# Mutational analysis of a minibinder designed against ribosomal protein uS4

The target was small ribosomal subunit protein uS4 from Verrucomicrobiota, or possibly one domain of it. The site was a largely helical surface with adjoining loops, bearing aromatic, basic and polar side chains. The starting binder was a helical miniprotein of 68 residues.

Target sequence: MGLIEKQKLRYYYGLLERQFRGVYERALKKRGVTGETMLQILETRLDSVVYNLGFGVTRAAARQFVTHGHVKVNGRKVNVPSFAAKVNDVIEVADNKVARQLATKAMEGATSRAVPEWLTLNKEAFKGSLVRMPTKEDINPIANEQAVVEFYSR

Starting binder sequence: GSEEERALERRIEELRARIKQVAREKGKEELLAAFEENFGGIKPANLLLEFKRAMVEQYEALLEEIQQ

In silico complex, binder last:
């Protein structure tokens, strides 16, 4: 039960076990509910934000987009998928033809996915921003996060 | 090269088919669904070589896990 829920969440975000356990450990150290904190850490990773803005068709594609240097945070290139995006960070596609063509194609393919309310997007400028931290309801997790917490607490 | 890429693409498709079958047999369709939300919409031909290699590795690891 707990193992399956942990694996579902880990595979959904595409993390290795060591990386995923690290998210749990960081969440455990923060004030608040560990389960929701884990979800917030996972969903505010740069690759997750890029995906939610529509610059990648899947979470895996968004991760590749980041690692190839196609993303800037607050005007500076960041190619680390695990970069922790914060409220008011500006996430943008690098100003070059290849990056913008890829992002345009991805946004066309993502028309069935609405940009979440905790983000804003200016498609013409290839810029988005975090306007607030996502809640558990915003994230609507694929797995029971409390079961994941219990798995790691044993 | 080009031959490696086609072999990896073929392997990915073989793994997808096998994993679907095994997940059904073992009652682990939810785990497969979670994994596919991450990878399932990507056409292998549209991937960089290094990503194709990583995808094969992740599918092989998933297959081993669901068979247990």
């Amino acid at each position: 039960m707990g193992l399956i829920e942990k694996q579902k969440l880990r595979y959904y975000y595409g993390l290795l076990e060591r990386q995923f356990r690290g998210v749990y450990e960081r969440a455990l150290k923060k004030r608040g509910v560990t389960g929701e904190t884990m979800l917030q850490i996972l969903e505010t990773r740069l690759d997750s934000v890029v995906y939610n803005l529509g610059f990648g068709v899947t979470r895996a594609a968004a991760r590749q987009f980041v690692t190839h240097g196609h993303v800037k945070v607050n005007g500076r290139k960041v190619n680390v998928p695990s970069f922790a995006a914060k409220v008011n960070d500006v996430i943008e596609v690098a100003d070059n033809k290849v990056a913008r063509q890829l992002a345009t194609k991805a946004m066309e393919g993502a028309t069935s996915r609405a940009v979440p309310e905790w983000l804003t997007l200016n498609k013409e400028a290839f810029k988005g921003s975090l306007v607030r931290m996502p809640t558990k309801e915003d994230i609507n997790p694929i797995a029971n996060e409390q079961a994941v917490v219990e798995f790691y607490s044993r | 090269g080009s031959e490696e890429e086609r072999a990896l693409e073929r392997r990915i498709e073989e793994l997808r088919a096998r994993i679907k079958q095994v997940a059904r047999e073992k009652g682990k369709e939810e785990l497969l669904a979670a994994f596919e939300e991450n990878f399932g919409g990507i056409k292998p031909a549209n991937l960089l070589l290094e990503f194709k290699r990583a995808m094969v590795e992740q599918y092989e690891a998933l297959l081993e896990e669901i068979q247990q």

All structures and effects on binding described here were computed, and none was measured. Each variant was made from, and compared with, the current lead, meaning the best design up to that point. Mutations always refer to the binder.

## 1. E30A

Binder E30, in helix 2, lay against target K8 and formed a salt bridge with it, although it was also near the like charge of target E5. Predicted affinity decreased with alanine, and the starting design was kept. The variant had no reliable binding pose. The pairing with the lysine may have been worth more than relief from the nearby repulsion.

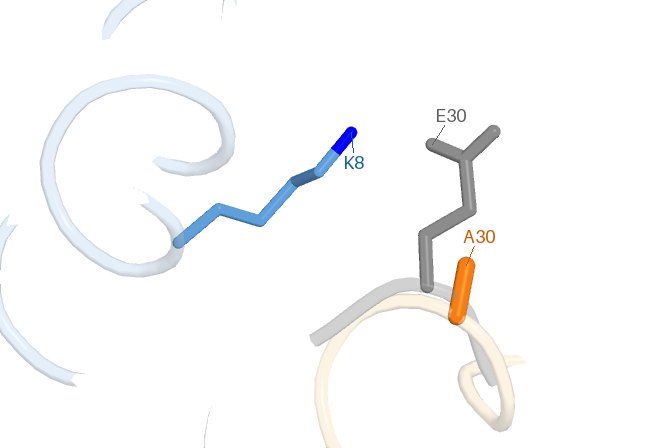
E30A is shown beside target K8, with the old side chain in gray, the new one in orange and target residues in blue. The close-ups each come from a single predicted structure, whose polar contacts are dashed; some don't hold up in repeat predictions, and the text doesn't count them.

## 2. A34Y

A34, one turn further along helix 2, touched target K8. The tyrosine variant was expected to be a weaker binder and was dropped. It could not be placed on the target with confidence, possibly because a large ring did not fit where a methyl group had sat.

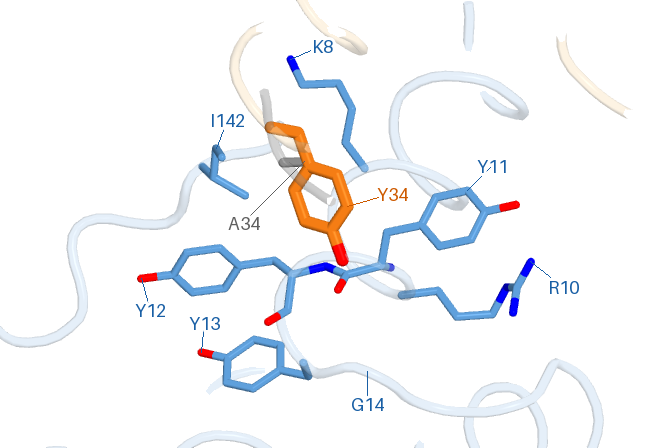
A34Y, laid onto the earlier design's pose, is shown with target K8, Y11, Y12 and their neighbors.

## 3. N38Y

N38, late in helix 2, contacted target Y12 and made hydrogen bonds involving backbone atoms with target T58 and A60. Tyrosine increased predicted affinity, and this variant became the current lead.

Y38 lay against target Y12, Y13, G14, R59 and A60, kept the backbone-to-backbone hydrogen bond with A60 and added a hydrogen bond to target R63. The ring probably helped by covering a broad patch that the short asparagine could not span.

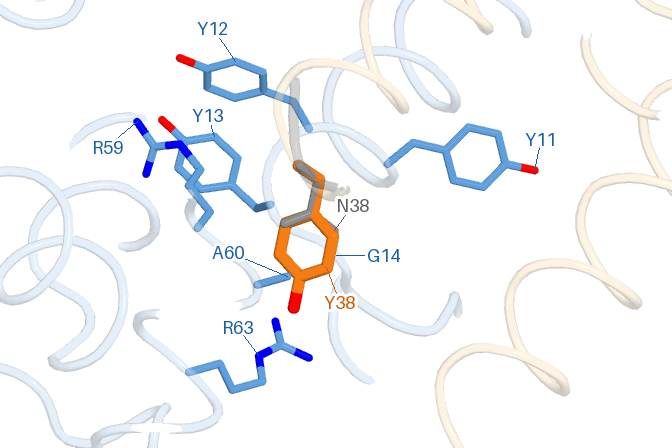
N38Y is shown with target Y11 to G14, R59, A60 and R63.

## 4. L31F/A34S/F51L

In helix 2, L31 contacted target Q7, K8 and Y11, and A34 touched target K8 and Y12. F51, in helix 3, rested against target Q64 and T67. Predicted affinity fell sharply, so the lead was unchanged.

No dependable pose emerged. Extra bulk at 31, a polar group at 34 or the missing ring at 51 could each have disturbed the packing, and their effects could not be separated.

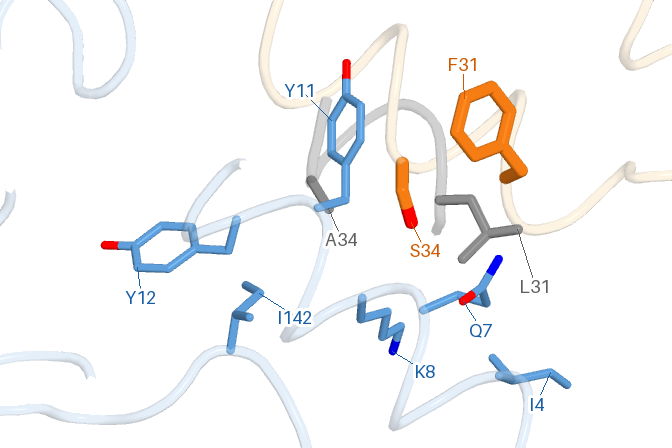
L31F and A34S are shown with target I4, Q7, K8, Y11, Y12 and I142.

## 5. L31F/E37F/F39T

All three positions lay in helix 2, with L31 against target Q7, K8 and Y11, E37 against target Y12, and F39 against target A60. This variant was expected to be a much weaker binder and was set aside.

Its placement was uncertain. Sharing L31F with the previous variant cast suspicion on a ring at 31, but exchanging F39 for a small polar residue or E37 for an aromatic one could also have been responsible.

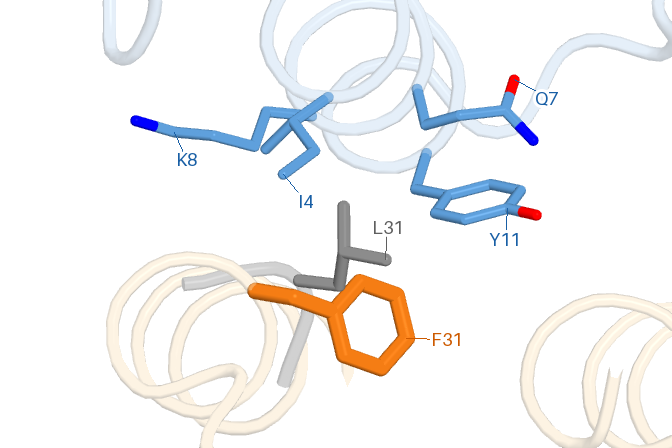
L31F, superposed on the earlier design's pose, is shown with target I4, Q7, K8 and Y11.

## 6. L31E/F35L/Y38L

L31 and F35 both touched target Y11, with L31 also reaching target Q7 and K8. Y38 covered target Y12 to G14, R59 and A60. A large decrease in predicted affinity followed, and the mutations were discarded.

The complex was not confidently modelled. Placing a charge at a packed position while removing two aromatic rings plausibly stripped helix 2 of much of its nonpolar contact surface.

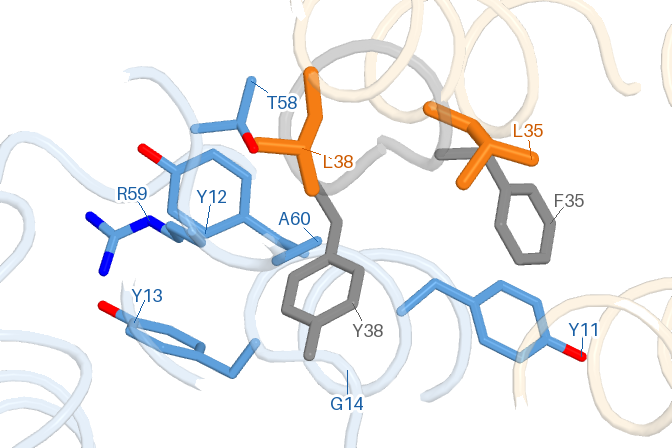
Y38L and F35L, laid onto the earlier design's pose, are shown with target Y11 to G14 and T58 to A60.

## 7. Y38L/L47Y/F51Q

Besides replacing Y38 in its patch around target Y12 and A60, this variant changed loop residue L47, which grazed target Q64, and F51, which met target Q64 and T67. It was expected to be a weaker binder and was not retained.

No trustworthy pose was obtained. Leucine could not offer the flat ring or hydroxyl of Y38, but the other mutations may have contributed too.

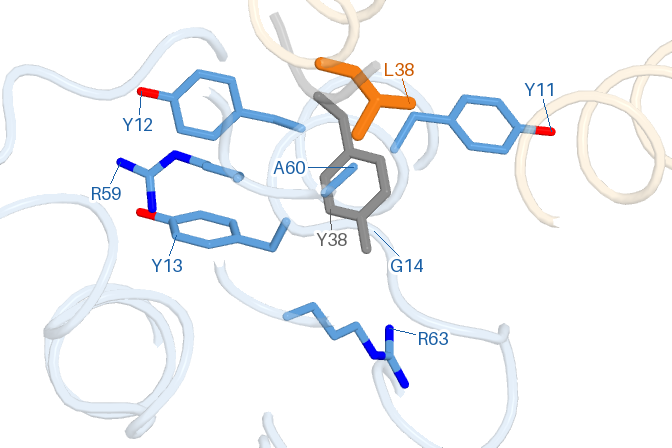
Y38L is shown with target Y11 to G14, R59, A60 and R63.

## 8. L48I

L48, in the loop before helix 3, contacted target H68. Predicted affinity was essentially unchanged with isoleucine, and the lead kept its leucine.

I48 touched target Q64 as well as H68. Elsewhere, binder N46 gained a backbone hydrogen bond to Q64 and binder F51 reached target R63, while binder L31 lost contact with target Q7. The exchange of similar nonpolar side chains apparently rearranged contacts without a net benefit.

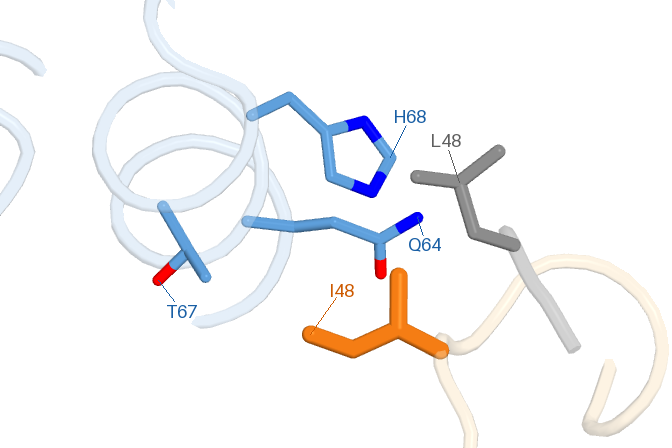
L48I is shown with target Q64, T67 and H68.

## 9. A23M/A34P/I66L

A23 in helix 1 and I66 in helix 3 had no consistent contact with the target, whereas A34 touched target K8 and Y12. Predicted affinity increased, and all three mutations were carried into the new lead.

M23 reached target Y11, which L66 also brushed, and P34 nestled against target K8, Y11, Y12 and I142. Binder L48 gained contact with target L102. Binder E30, F35 and I42 lost their packing against target K8, Y11 and A61, respectively.

Added nonpolar contact around Y11 was a plausible source of the gain. Proline usually strains a helix, but its compact ring may have suited a spot where tyrosine fared poorly. No mutation could be credited individually.

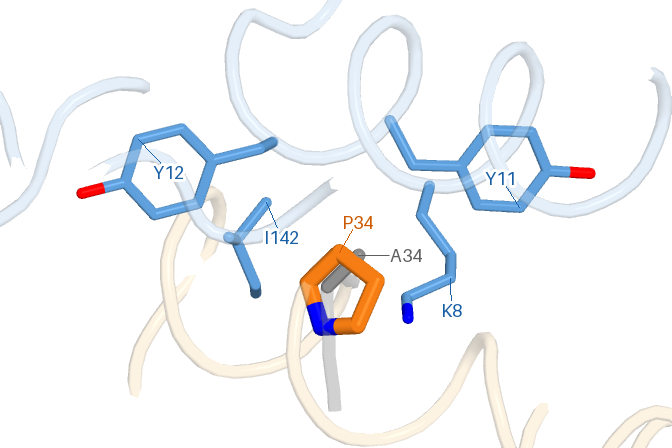
A34P is shown with target K8, Y11, Y12 and I142.

## 10. Y38N

This reversion replaced Y38, which spanned target Y12 to G14, R59 and A60 and hydrogen-bonded to target R63. The variant was expected to be a much weaker binder, so tyrosine stayed.

N38 still touched Y12 and made hydrogen bonds involving backbone atoms with target Y11, T58 and A60. It lacked the packing against Y13, G14, R59 and A60 and the bond to R63. Polar contacts apparently could not substitute for the ring's coverage.

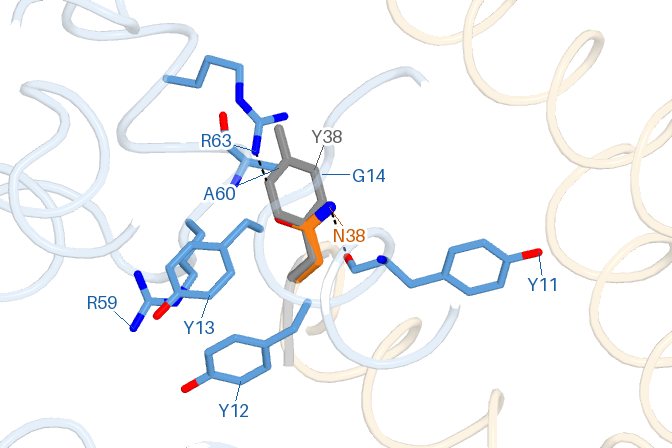
Y38N is shown with target Y11 to G14, R59, A60 and R63.

## 11. A33F

A33, in helix 2, made only glancing contact with target I142. Phenylalanine left predicted affinity about the same and was not adopted.

F33 did settle against I142, and binder F51 gained contact with target L102. The position seemed to have room for a ring, but may have been too peripheral for the added contact to matter.

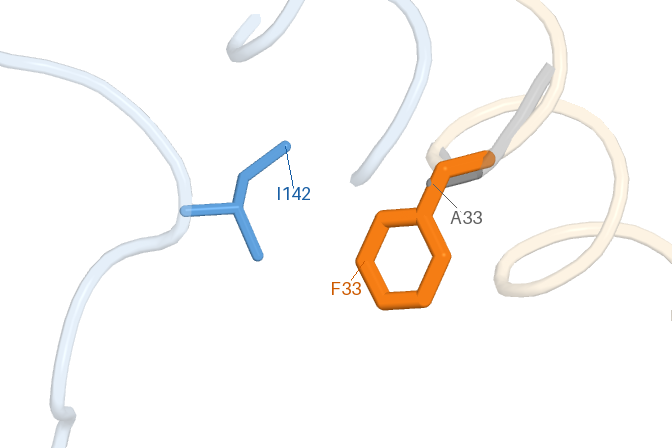
A33F is shown beside target I142.

## 12. F39I

F39, directly after Y38, lay against target A60. Predicted affinity decreased steeply with isoleucine, and the lead was retained.

The variant had no well-defined pose, so hydrophobic character alone seemed insufficient here. The shorter, β-branched isoleucine may have failed to reach the small alanine or to support the end of helix 2. Threonine, tried in variant 5, had the same branching.

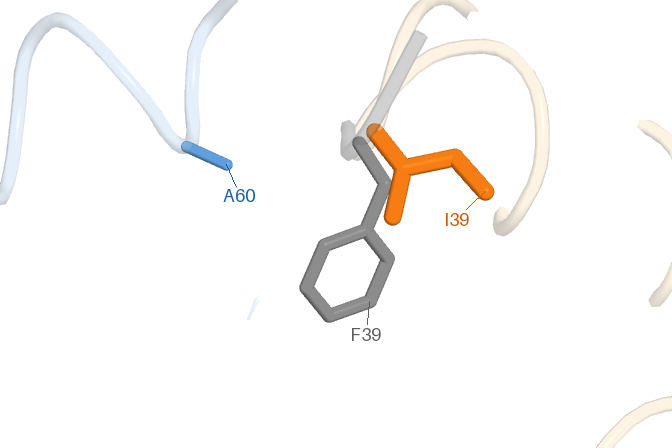
F39I is shown beside target A60.

## 13. L31V/Q58H/A61K

L31 now contacted target I4, Q7, K8 and Y11. In helix 3, binder Q58 lightly touched target R63 and Q64, and binder A61 had no regular partner on the target. The combination was expected to be a far weaker binder and was rejected.

Its position on the target was unresolved. Valine might have left a gap at 31, and lysine added positive charge toward an already basic target, but any of the mutations could have caused the loss.

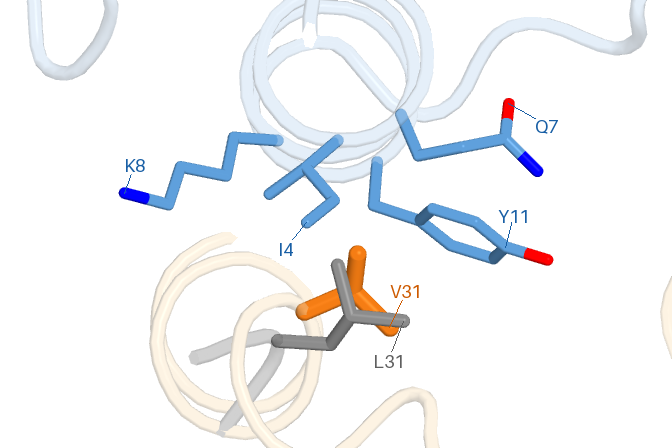
L31V is shown with target I4, Q7, K8 and Y11.

## 14. L48P

In the current lead, loop residue L48 rested against target L102. Proline produced a large increase in predicted affinity, and this variant took over as the lead.

P48 touched the same leucine, so the contacts did not explain the gain. Proline may have stiffened the loop in a shape suited to binding. That would fit the neutral result with isoleucine, which imposes much less backbone restraint.

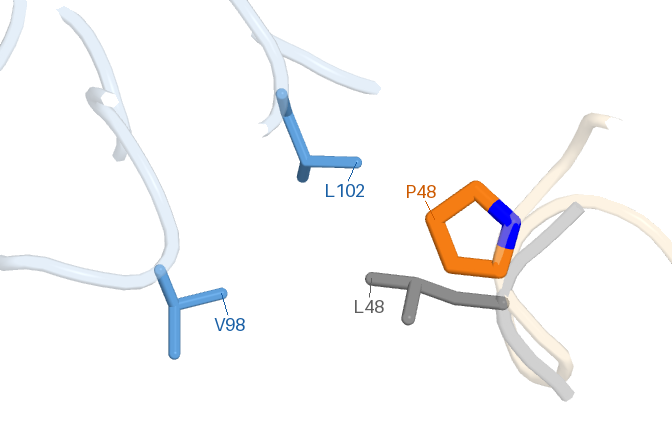
L48P is shown with target V98 and L102.

## 15. Y38N/F51W/Q58H

Y38 covered target Y12 to G14, R59 and A60, and F51 now lay against target Q64, F65 and H68. Binder Q58 skimmed target A60, R63 and Q64. Predicted affinity dropped greatly, and none of the mutations was kept.

N38 retained hydrogen bonds but packed only against Y12. W51 extended to target A61 and L102, and H58 hydrogen-bonded to the backbone of target G14. Binder E30 and F35 regained packing against target K8 and Y11. However, binder F39 and A54 lost contact with target A60 and Q64, and binder E65 lost its hydrogen bond to Y11.

Y38N had been damaging by itself and probably accounted for at least part of the decrease.

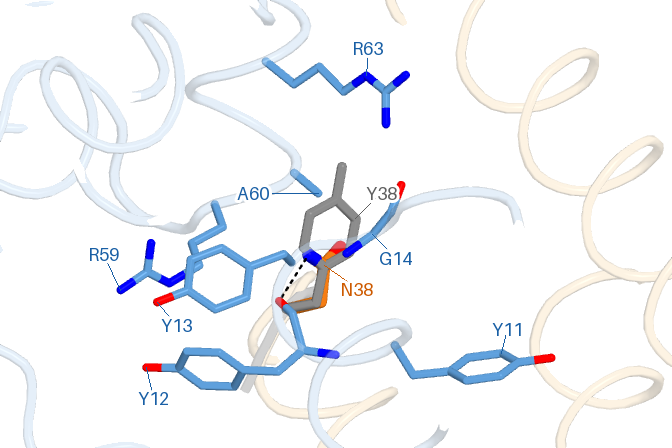
Y38N is shown among target Y11 to G14, R59, A60 and R63.

## 16. Y38N/F51W/A61K

The same changes to Y38, beside target Y12 and A60, and F51, beside target Q64, F65 and H68, were paired with a mutation at the noncontacting binder A61. This variant was expected to be a much weaker binder, leaving the lead in place.

No convincing pose was found. Removal of the Y38 ring was again a likely cause, so little could be concluded about W51 or K61.

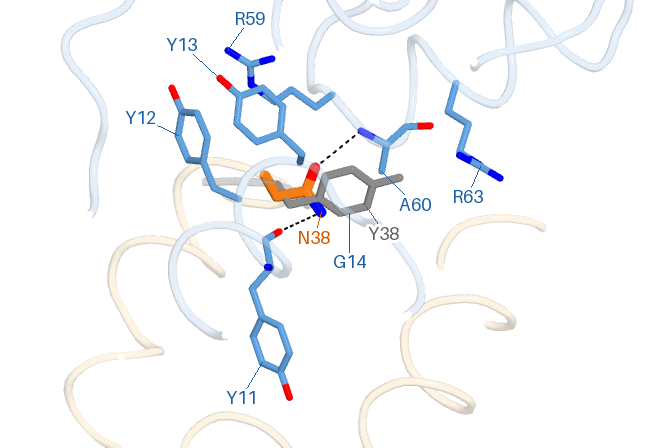
Y38N is drawn with target Y11 to G14, R59, A60 and R63.

## 17. P34R/A54I/E65A

P34 sat against target K8, Y11, Y12 and I142. In helix 3, A54 touched target Q64, while E65 formed a salt bridge with target R10 and a hydrogen bond with target Y11. Predicted affinity decreased substantially, and the variant was dropped.

Its binding mode was uncertain. Arginine put a long, positive side chain near K8, isoleucine added bulk beside Q64, and alanine removed the polar interactions of E65. Each was a plausible cause.

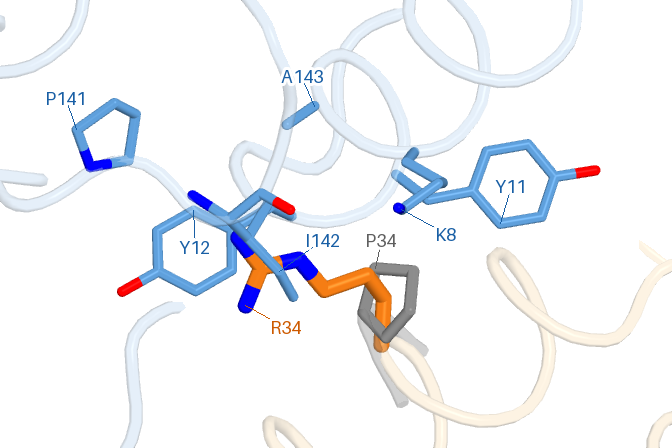
P34R, overlaid on the earlier design's pose, is shown with target K8, Y11, Y12 and P141 to A143.

## 18. Q58H

Binder Q58 made only marginal contact with target A60, R63 and Q64. With histidine, the design was expected to be a far weaker binder, and glutamine was retained.

H58 lay against target G14. Binder F51 gained contact with target A60 but lost target F65 and H68, and binder P48 separated from target L102. The rigid ring may have shifted helix 3 and its preceding loop away from their partners. This mutation could therefore also have contributed to the losses in variants 13 and 15.

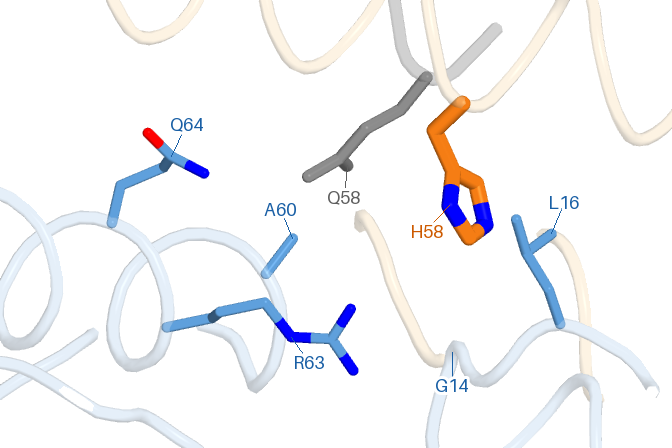
Q58H is shown with target G14, L16, A60, R63 and Q64.

## Final design

The best design was variant 14, carrying A23M/A34P/N38Y/L48P/I66L. Its interface was modelled with confidence, and its predicted affinity was far higher than that of the starting binder.

Final binder sequence: GSEEERALERRIEELRARIKQVMREKGKEELLAPFEEYFGGIKPANLPLEFKRAMVEQYEALLEELQQ

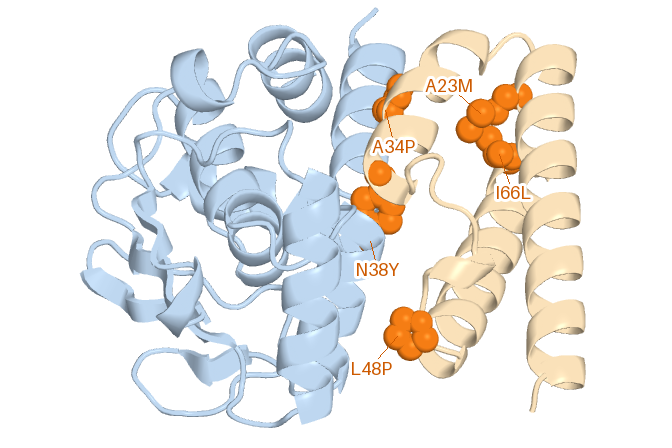
The whole final complex is shown with the target in pale blue, the binder in pale orange and side chains that differ from the start as orange spheres.

## What the predictions favored at this site

The clearest preferences were for tyrosine at binder position 38, spanning target Y12 to G14, R59 and A60, and phenylalanine at 39, against target A60. Proline was strongly favored at loop position 48, beside target L102, perhaps for its rigidity.

Around target Y11, the favored design placed nonpolar side chains at binder M23, L31, P34 and L62, with E65 bonding to target R10 and Y11. Binder F51 covered target Q64, F65 and H68. The evidence here was less direct, because M23 and P34 arrived together, L62 was never varied, and L31, F51 and E65 were changed only in combinations.

The predictions argued against asparagine at 38, isoleucine at 39, tyrosine at 34, alanine at 30 and histidine at the lightly contacting position 58. Extra contacts at 33 or from isoleucine at 48 brought no predicted benefit, suggesting that a close fit at the main patches mattered more than simply touching more of the target.